# Design review: a minibinder for photosystem I assembly protein Ycf3

Target, Ycf3 from Thermosynechococcus vestitus: MPRSQRNDNFIDKTFTVMADLILKVLPTSSQSKTAFAYYRDGMSAQADGEYAEALENYQAALELEEDPTDRSYILYNIGLIHASNGEHEKALEYYHQALELNPRMPQALNNIAVIYHYLGTQAEEQQRLEEAEQFFDRAADYWKRAIQLAPNNYIEAQNWLKTTGRSNIDVYF

Starting binder, 88 residues: SESPEERYTRRKARAAMHSSQLNKLLKQAKDYAQSTDDKDAVNDVIDVLKILIEILENGIADDDVDDLSKEWASGILEVVQEVLAAVQ

Predicted starting complex, target first:
């Protein structure tokens, strides 16, 4: 059934138009084009599924971007690409780097938890039950942290925490 | 395959990055308009800010634009309006 999704790209398209308009009226010396251009090109390539191109652009953006918050979102996007390629260890590295710069990023915490949950299910299928439990406990820890930051999100994670007896809430951060 | 929750979380992260970059550009435009004695340059900044307001207001009023996008646009609209007030 088709959805009325006419401007699913509204934010990206509007951002590009607005940024281009502002840059036209700024003096050339005050225009910050290189980090912005790499970030924009990285996002466009990622949306097109051109992951090698996206990574190249995001890495160039990271070399130029100095703001910790903006760097954290670039690192998060790099993590998304590695996760999409099944490169879980690299995805975890980038998500942790993003959290080091921006500890209040529930989407990174959630994606770490998803990876640990996947590793837990793989260990369980291979009868490595102690290892599976350790992975599930890590997944639960990260999901609880994400839910604490965004309590109206992650409904499937909240249900999983309940059904596995891991929903006990301990305030330890 | 991306769930609706994953899509929302991804879109929200991207919106925050866009807000950060737009706020930097808007601050530069404000600083330029307040520091230059070139009246044509100040008027060009003002004209762009008014165009940005129209773009954002049209998006907020558009029934085909989803709630996350409207919330993002409303937040940016406040910043653009504050900059416009500061440079007029």
């Amino acid at each position: 059934m088709p959805r009325s999704q006419r401007n699913d790209n509204f934010i990206d398209k509007t951002f590009t138009v607005m940024a281009d308009l502002i840059l036209k009226v700024l003096p050339t010396s005050s225009q910050s084009k290189t980090a912005f251009a790499y970030y924009r090109d990285g996002m466009s390539a990622q949306a097109d599924g051109e992951y090698a191109e996206a990574l190249e652009n995001y890495q160039a953006a990271l070399e130029l971007e100095e703001d910790p918050t903006d760097r954290s979102y670039i690192l998060y996007n790099i993590g998304l690409i590695h996760a999409s390629n099944g490169e879980h260890e690299k995805a975890l590295e980038y998500y942790h780097q993003a959290l080091e710069l921006n500890p209040r990023m529930p989407q990174a915490l959630n994606n770490i938890a998803v990876i640990y949950h996947y590793l837990g299910t793989q260990a369980e299928e291979q009868q490595r039950l102690e290892e599976a439990e350790q992975f599930f406990d890590r997944a639960a820890d990260y999901w609880k942290r994400a839910i604490q930051l965004a309590p109206n999100n992650y409904i499937e994670a909240q249900n999983w925490l309940k059904t596995t007896g891991r929903s006990n809430i301990d305030v330890y951060f | 395959s991306e769930s609706p929750e994953e899509r929302y979380t991804r879109r929200k992260a991207r919106a925050a990055m866009h807000s950060s970059q737009l706020n930097k550009l808007l601050k530069q435009a404000k600083d330029y308009a307040q520091s230059t004695d070139d009246k044509d340059a100040v008027n060009d900044v003002i004209d762009v800010l008014k165009i940005l307001i129209e773009i954002l207001e049209n998006g907020i009023a558009d029934d085909d634009v989803d709630d996350l996008s409207k919330e993002w646009a409303s937040g940016i609209l406040e910043v653009v309006q504050e900059v416009l007030a500061a440079v007029q």

The site on Ycf3 combines a hydrophobic stretch, from Phe10 to Pro27, with acidic patches at Asp8/Asp12 and Asp67/Asp70 and the tyrosines Tyr39, Tyr73 and Tyr76. The binder's helix 1 runs across the site, while helices 2 and 3 meet the hydrophobic stretch. All structures and binding effects here are computed rather than measured, and may be mistaken.

## Helix 1 and the target's polar surfaces

Candidate 1 carries Q28V in helix 1 and D62T in a loop, and is predicted to leave binding about unchanged. The new valine rests on target Leu26 just as glutamine does, and the threonine only grazes target Arg6. The starting design remains the baseline.

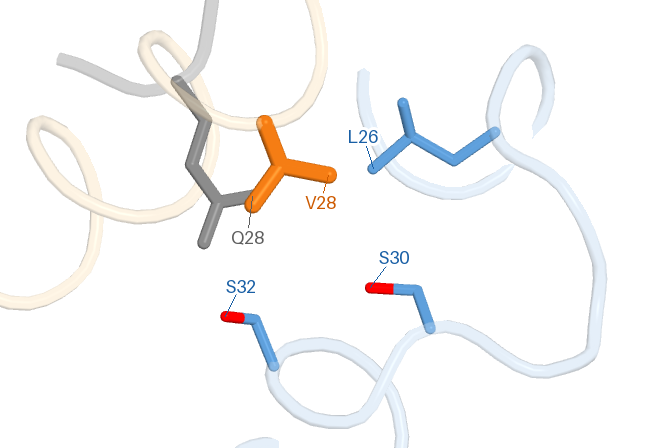
Q28V near target Leu26, Ser30 and Ser32, with the old side chain gray, the new one orange and target residues blue. Throughout, dashed lines are the polar contacts of just the one model drawn; the text counts only contacts that most of the models share.

Candidate 2, with M17Y and K24R in helix 1, is predicted to improve binding and becomes the baseline. Where methionine touches target Tyr39 and Tyr73, tyrosine lies against Tyr73 and Tyr76 and hydrogen-bonds to Asn77. Arginine keeps lysine's salt bridge to target Asp70 but not the one to Glu65. This comparison alone cannot divide the credit.

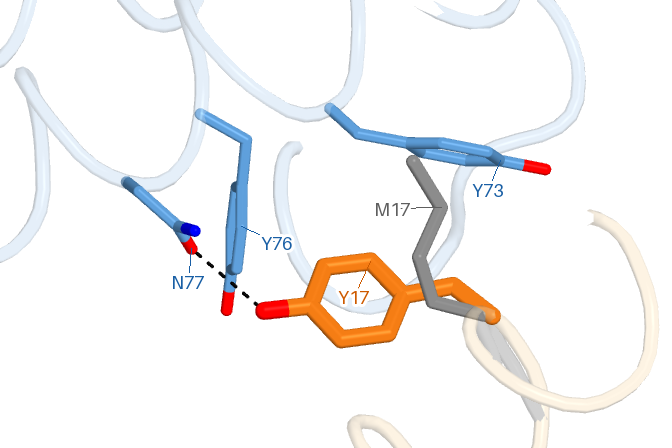
M17Y beside target Tyr73, Tyr76 and Asn77, with the old binder laid onto the new pose.

Candidate 3 combines H18Q and A29M in helix 1 with the loop mutation D64Y. It scores below the baseline and is dropped. Glutamine preserves histidine's hydrogen bond to target Asp12 but loses its contact with Ile11. The methionine reaches target Ile22 and Val25, and the tyrosine meets target Gln5 and Asn7. Losing the histidine ring may outweigh these additions, though no mutation is isolated.

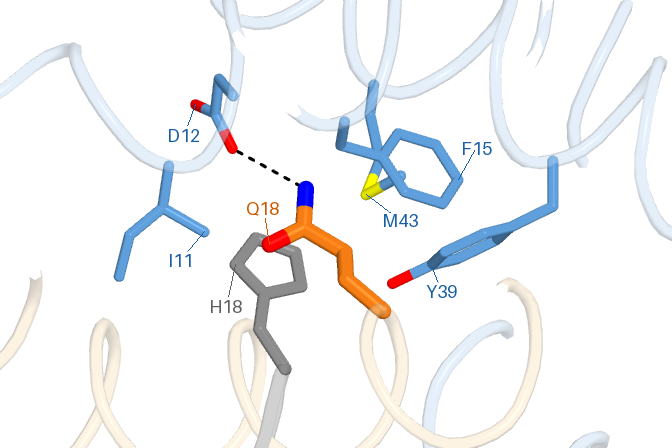
H18Q among target Ile11, Asp12, Phe15 and Met43.

In candidate 4, the reversion Y17M makes the modelled interaction much stronger and sets a new baseline. Methionine gives up the hydrogen bond to target Asn77, keeps Tyr73 and Tyr76, and adds Gln107, while binder Gln21 regains a hydrogen bond to target Asp70. A flexible side chain probably fits these rings better. With only K24R left from candidate 2, the arginine appears responsible for that earlier gain.

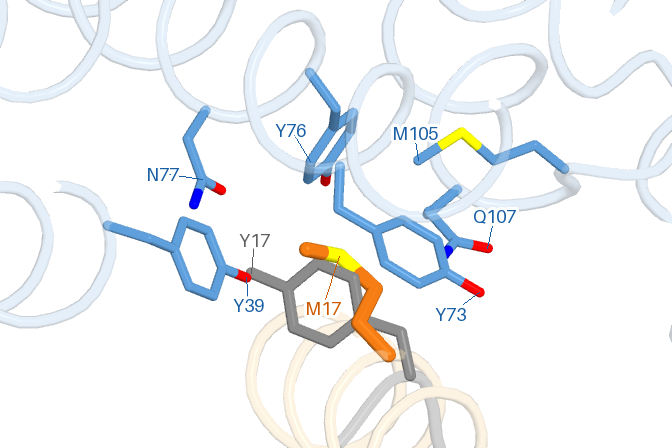
Y17M among target Tyr73, Tyr76, Asn77 and Gln107.

## Around target Asp8 and Asp12

Candidate 5 pairs R10Y in helix 1 with I76Y in helix 3 and scores level with the baseline, so neither is kept. Binder position 10 trades a salt bridge with target Asp8 for contact with Leu80, and binder position 76 loses target Met18. Neither original contact seems essential.

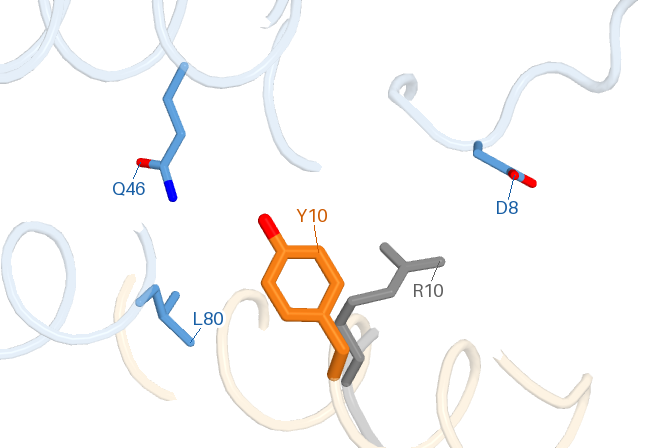
R10Y with target Asp8, Gln46 and Leu80.

Candidate 6, with H18Y in helix 1 and D44V in helix 2, underperforms in silico and is set aside. Tyrosine retains histidine's contacts with target Ile11, Asp12 and Phe15 and adds Met43, while valine takes aspartate's place against target Val25. The local contacts do not explain the decline. The larger ring may displace helix 1, whose early turns change partners.

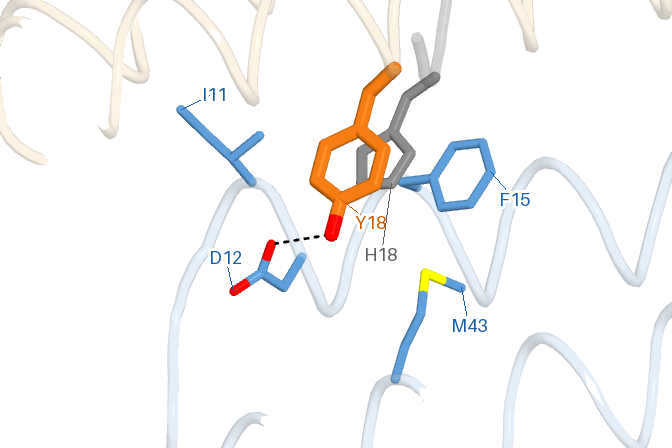
H18Y with target Ile11, Asp12, Phe15 and Met43.

Candidate 7 introduces E5Q and R14Q in helix 1 and A73L in helix 3. The set is predicted to be slightly advantageous and becomes the baseline. Binder Gln5 stays against target Glu156 without glutamate's charge repulsion, and Leu73 settles onto target Phe10, which alanine scarcely reaches. Binder Gln14 forfeits a salt bridge to target Asp12, so the small gain may be a balance of opposing effects.

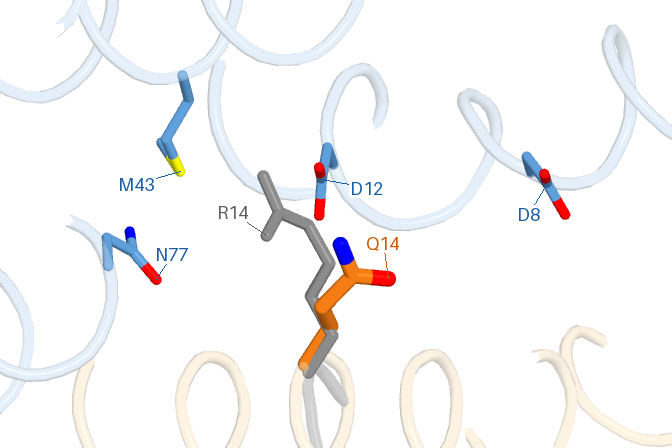
R14Q near target Asp8, Asp12, Met43 and Asn77.

## The hydrophobic stretch

Candidate 8's mutations, D44Y in helix 2 and V65Q in the loop, are predicted to be tolerated without benefit, and the baseline stands. Tyrosine inherits aspartate's contact with target Val25, and glutamine inherits valine's with target Phe10. Both positions seem to accept quite different chemistries.

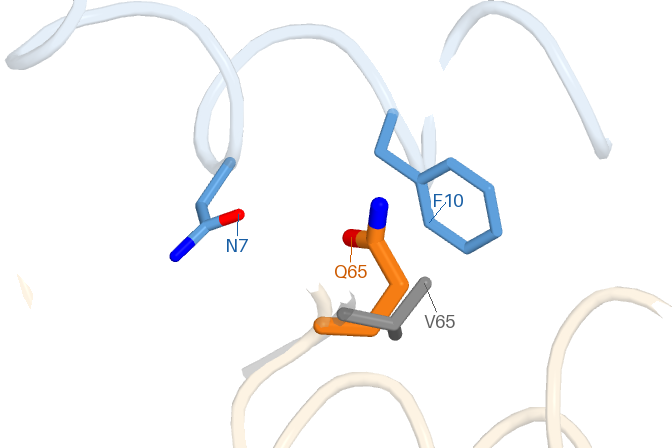
V65Q beside target Asn7 and Phe10.

With D64Q in the loop and S69V in helix 3, candidate 9 performs much like the baseline in silico and is not adopted. The glutamine loses aspartate's marginal contact with target Asn7. Valine meets the same target residues as serine, Phe10 and Ile11, with no evident reward for being more hydrophobic.

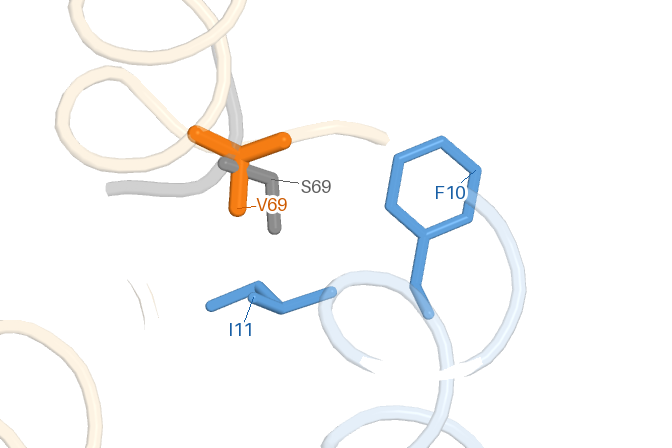
S69V against target Phe10 and Ile11.

Candidate 10 joins Q14R and L25Y in helix 1 to D66L in the loop. It is predicted to impair binding severely and is discarded. Arginine forms salt bridges with target Asp8 and Asp12, and the loop leucine gains packing against target Asn7, Phe10 and Ile11. However, binder position 25 exchanges target Ile22 for Leu26, and the binder shifts on the site. A bulky, polar-tipped ring may suit this aliphatic surface poorly, although any of the three mutations could contribute.

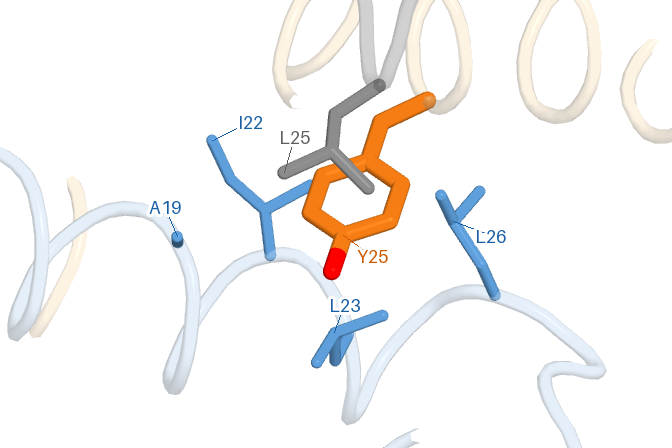
L25Y among target Ala19, Ile22, Leu23 and Leu26.

For candidate 11, Q5R in helix 1 and S69Y in helix 3 leave the modelled interaction about as strong as before, and neither carries forward. Arginine lies against target Glu156, as glutamine does, without forming a salt bridge. Tyrosine keeps target Phe10 and Ile11 and adds a hydrogen bond to Thr14, suggesting that this position has spare room but little to gain from filling it.

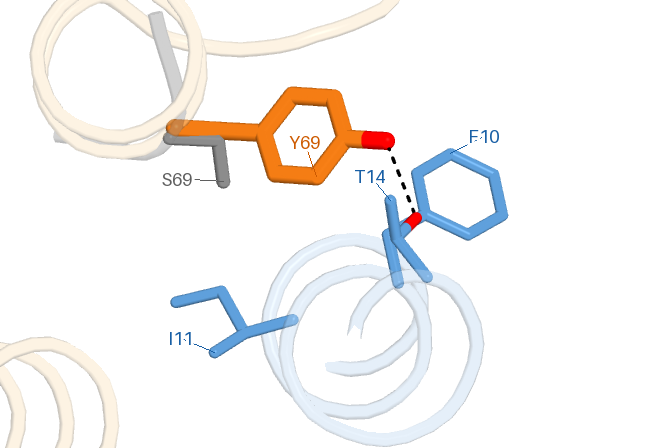
S69Y with target Phe10, Ile11 and Thr14.

Candidate 12 places S20M, L22F and L25W in helix 1, and the modelled interaction gets weaker, so the baseline holds. Methionine loses serine's hydrogen bond to target Tyr73. Phenylalanine keeps target Phe15 and Met18 but swaps Ala19 for Ile22, while tryptophan extends leucine's footprint to target Phe15, Leu26 and Phe36. Meanwhile, binder His18 loses target Ile11, and binder Gln21 loses its hydrogen bond to target Tyr39. The extra bulk plausibly disturbs these neighbours.

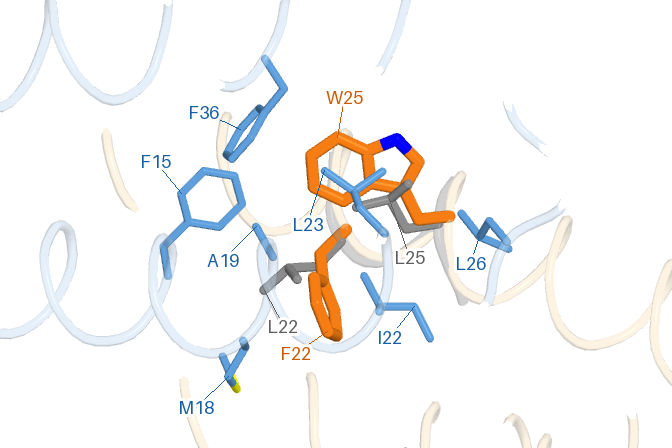
L25W and L22F among target Phe15, Met18, Ala19, Ile22, Leu23, Leu26 and Phe36.

## The middle and C-terminal end of helix 1

Candidate 13, carrying H18A and A29V, is predicted to be highly damaging and is rejected. Alanine still touches target Phe15, but lacks histidine's hydrogen bond to Asp12 and its contact with Ile11. Binder Ser20 also disengages from target Tyr73. Because the valine firms up contact with target Ile22 and Leu26, the missing histidine is the likelier cause.

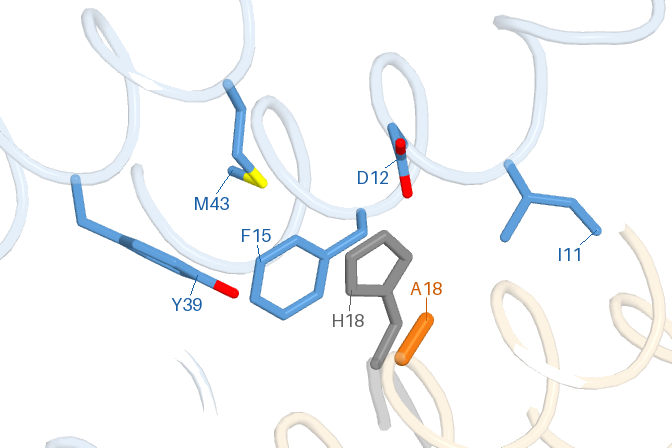
H18A with target Ile11, Asp12, Phe15, Tyr39 and Met43.

Candidate 14 makes R11S and Y32F, toward opposite ends of helix 1, and scores on a par with the baseline, which is retained. Serine gives up arginine's salt bridge to target Asp8 and its hydrogen bond to the Asn7 backbone, apparently at little cost. Phenylalanine covers target Leu26 and Pro27 as tyrosine does, so the hydroxyl seems dispensable.

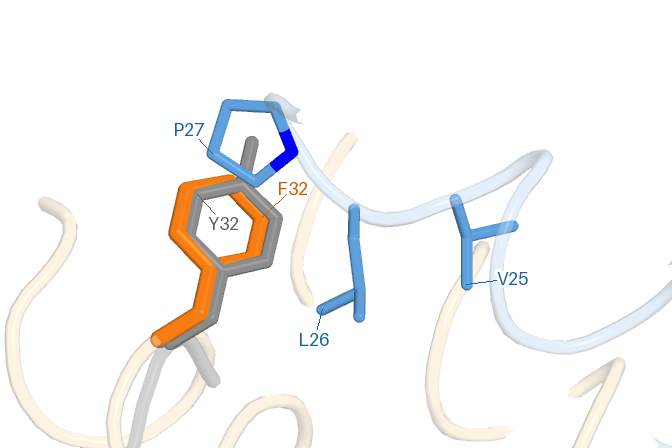
Y32F beside target Val25, Leu26 and Pro27.

Candidate 15 has the single mutation R24K and scores far below the baseline, so arginine stays. Lysine forms salt bridges with the same target residues, Asp67 and Asp70, leaving the size of the drop unexplained by those contacts. Arginine's broad, planar guanidinium group may engage the carboxylates with better geometry. The preference agrees with candidates 2 and 4.

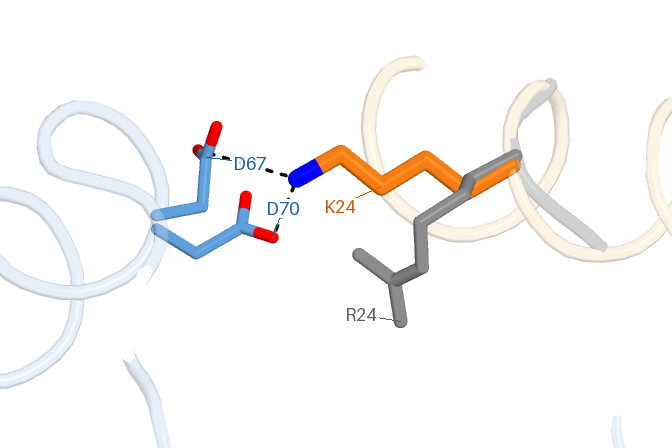
R24K with target Asp67 and Asp70, with the old binder laid onto the new pose.

## The whole interface

The best design is candidate 7, which differs from the start by E5Q, R14Q, K24R and A73L. It far outperforms the starting binder in silico, and its interface is predicted with confidence.

Its sequence: SESPQERYTRRKAQAAMHSSQLNRLLKQAKDYAQSTDDKDAVNDVIDVLKILIEILENGIADDDVDDLSKEWLSGILEVVQEVLAAVQ

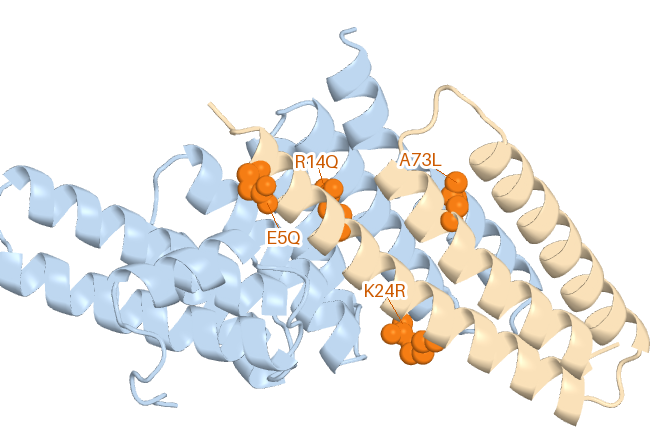
The final complex, with the target pale blue, the binder pale orange and side chains that differ from the start as orange spheres.

The predictions favor a binder anchored through the middle of helix 1. Single mutations give the clearest guidance: arginine rather than lysine at position 24, facing target Asp67 and Asp70, and methionine rather than tyrosine at 17, against target Tyr73 and Tyr76. They also favor histidine at 18, whose compact ring meets target Ile11 and Phe15 while hydrogen-bonding to Asp12. Every candidate replacing it fares worse, though each carries other mutations.

Along the hydrophobic stretch, the predictions favor keeping binder Leu22 and Leu25 and avoiding aromatic replacements, again on evidence from combined mutations. Binder Gln21, Val48, Leu52 and Trp72 also contact the site extensively, but their alternatives are untested. Neutral Gln5 and hydrophobic Leu73 in the binder may help a little, while binder positions 10, 11, 28, 32, 44, 65 and 69 look permissive. Extra bulk or additional contacts alone are poor guides here: the favored design preserves the fit of its Met17, His18, Leu22, Arg24 and Leu25.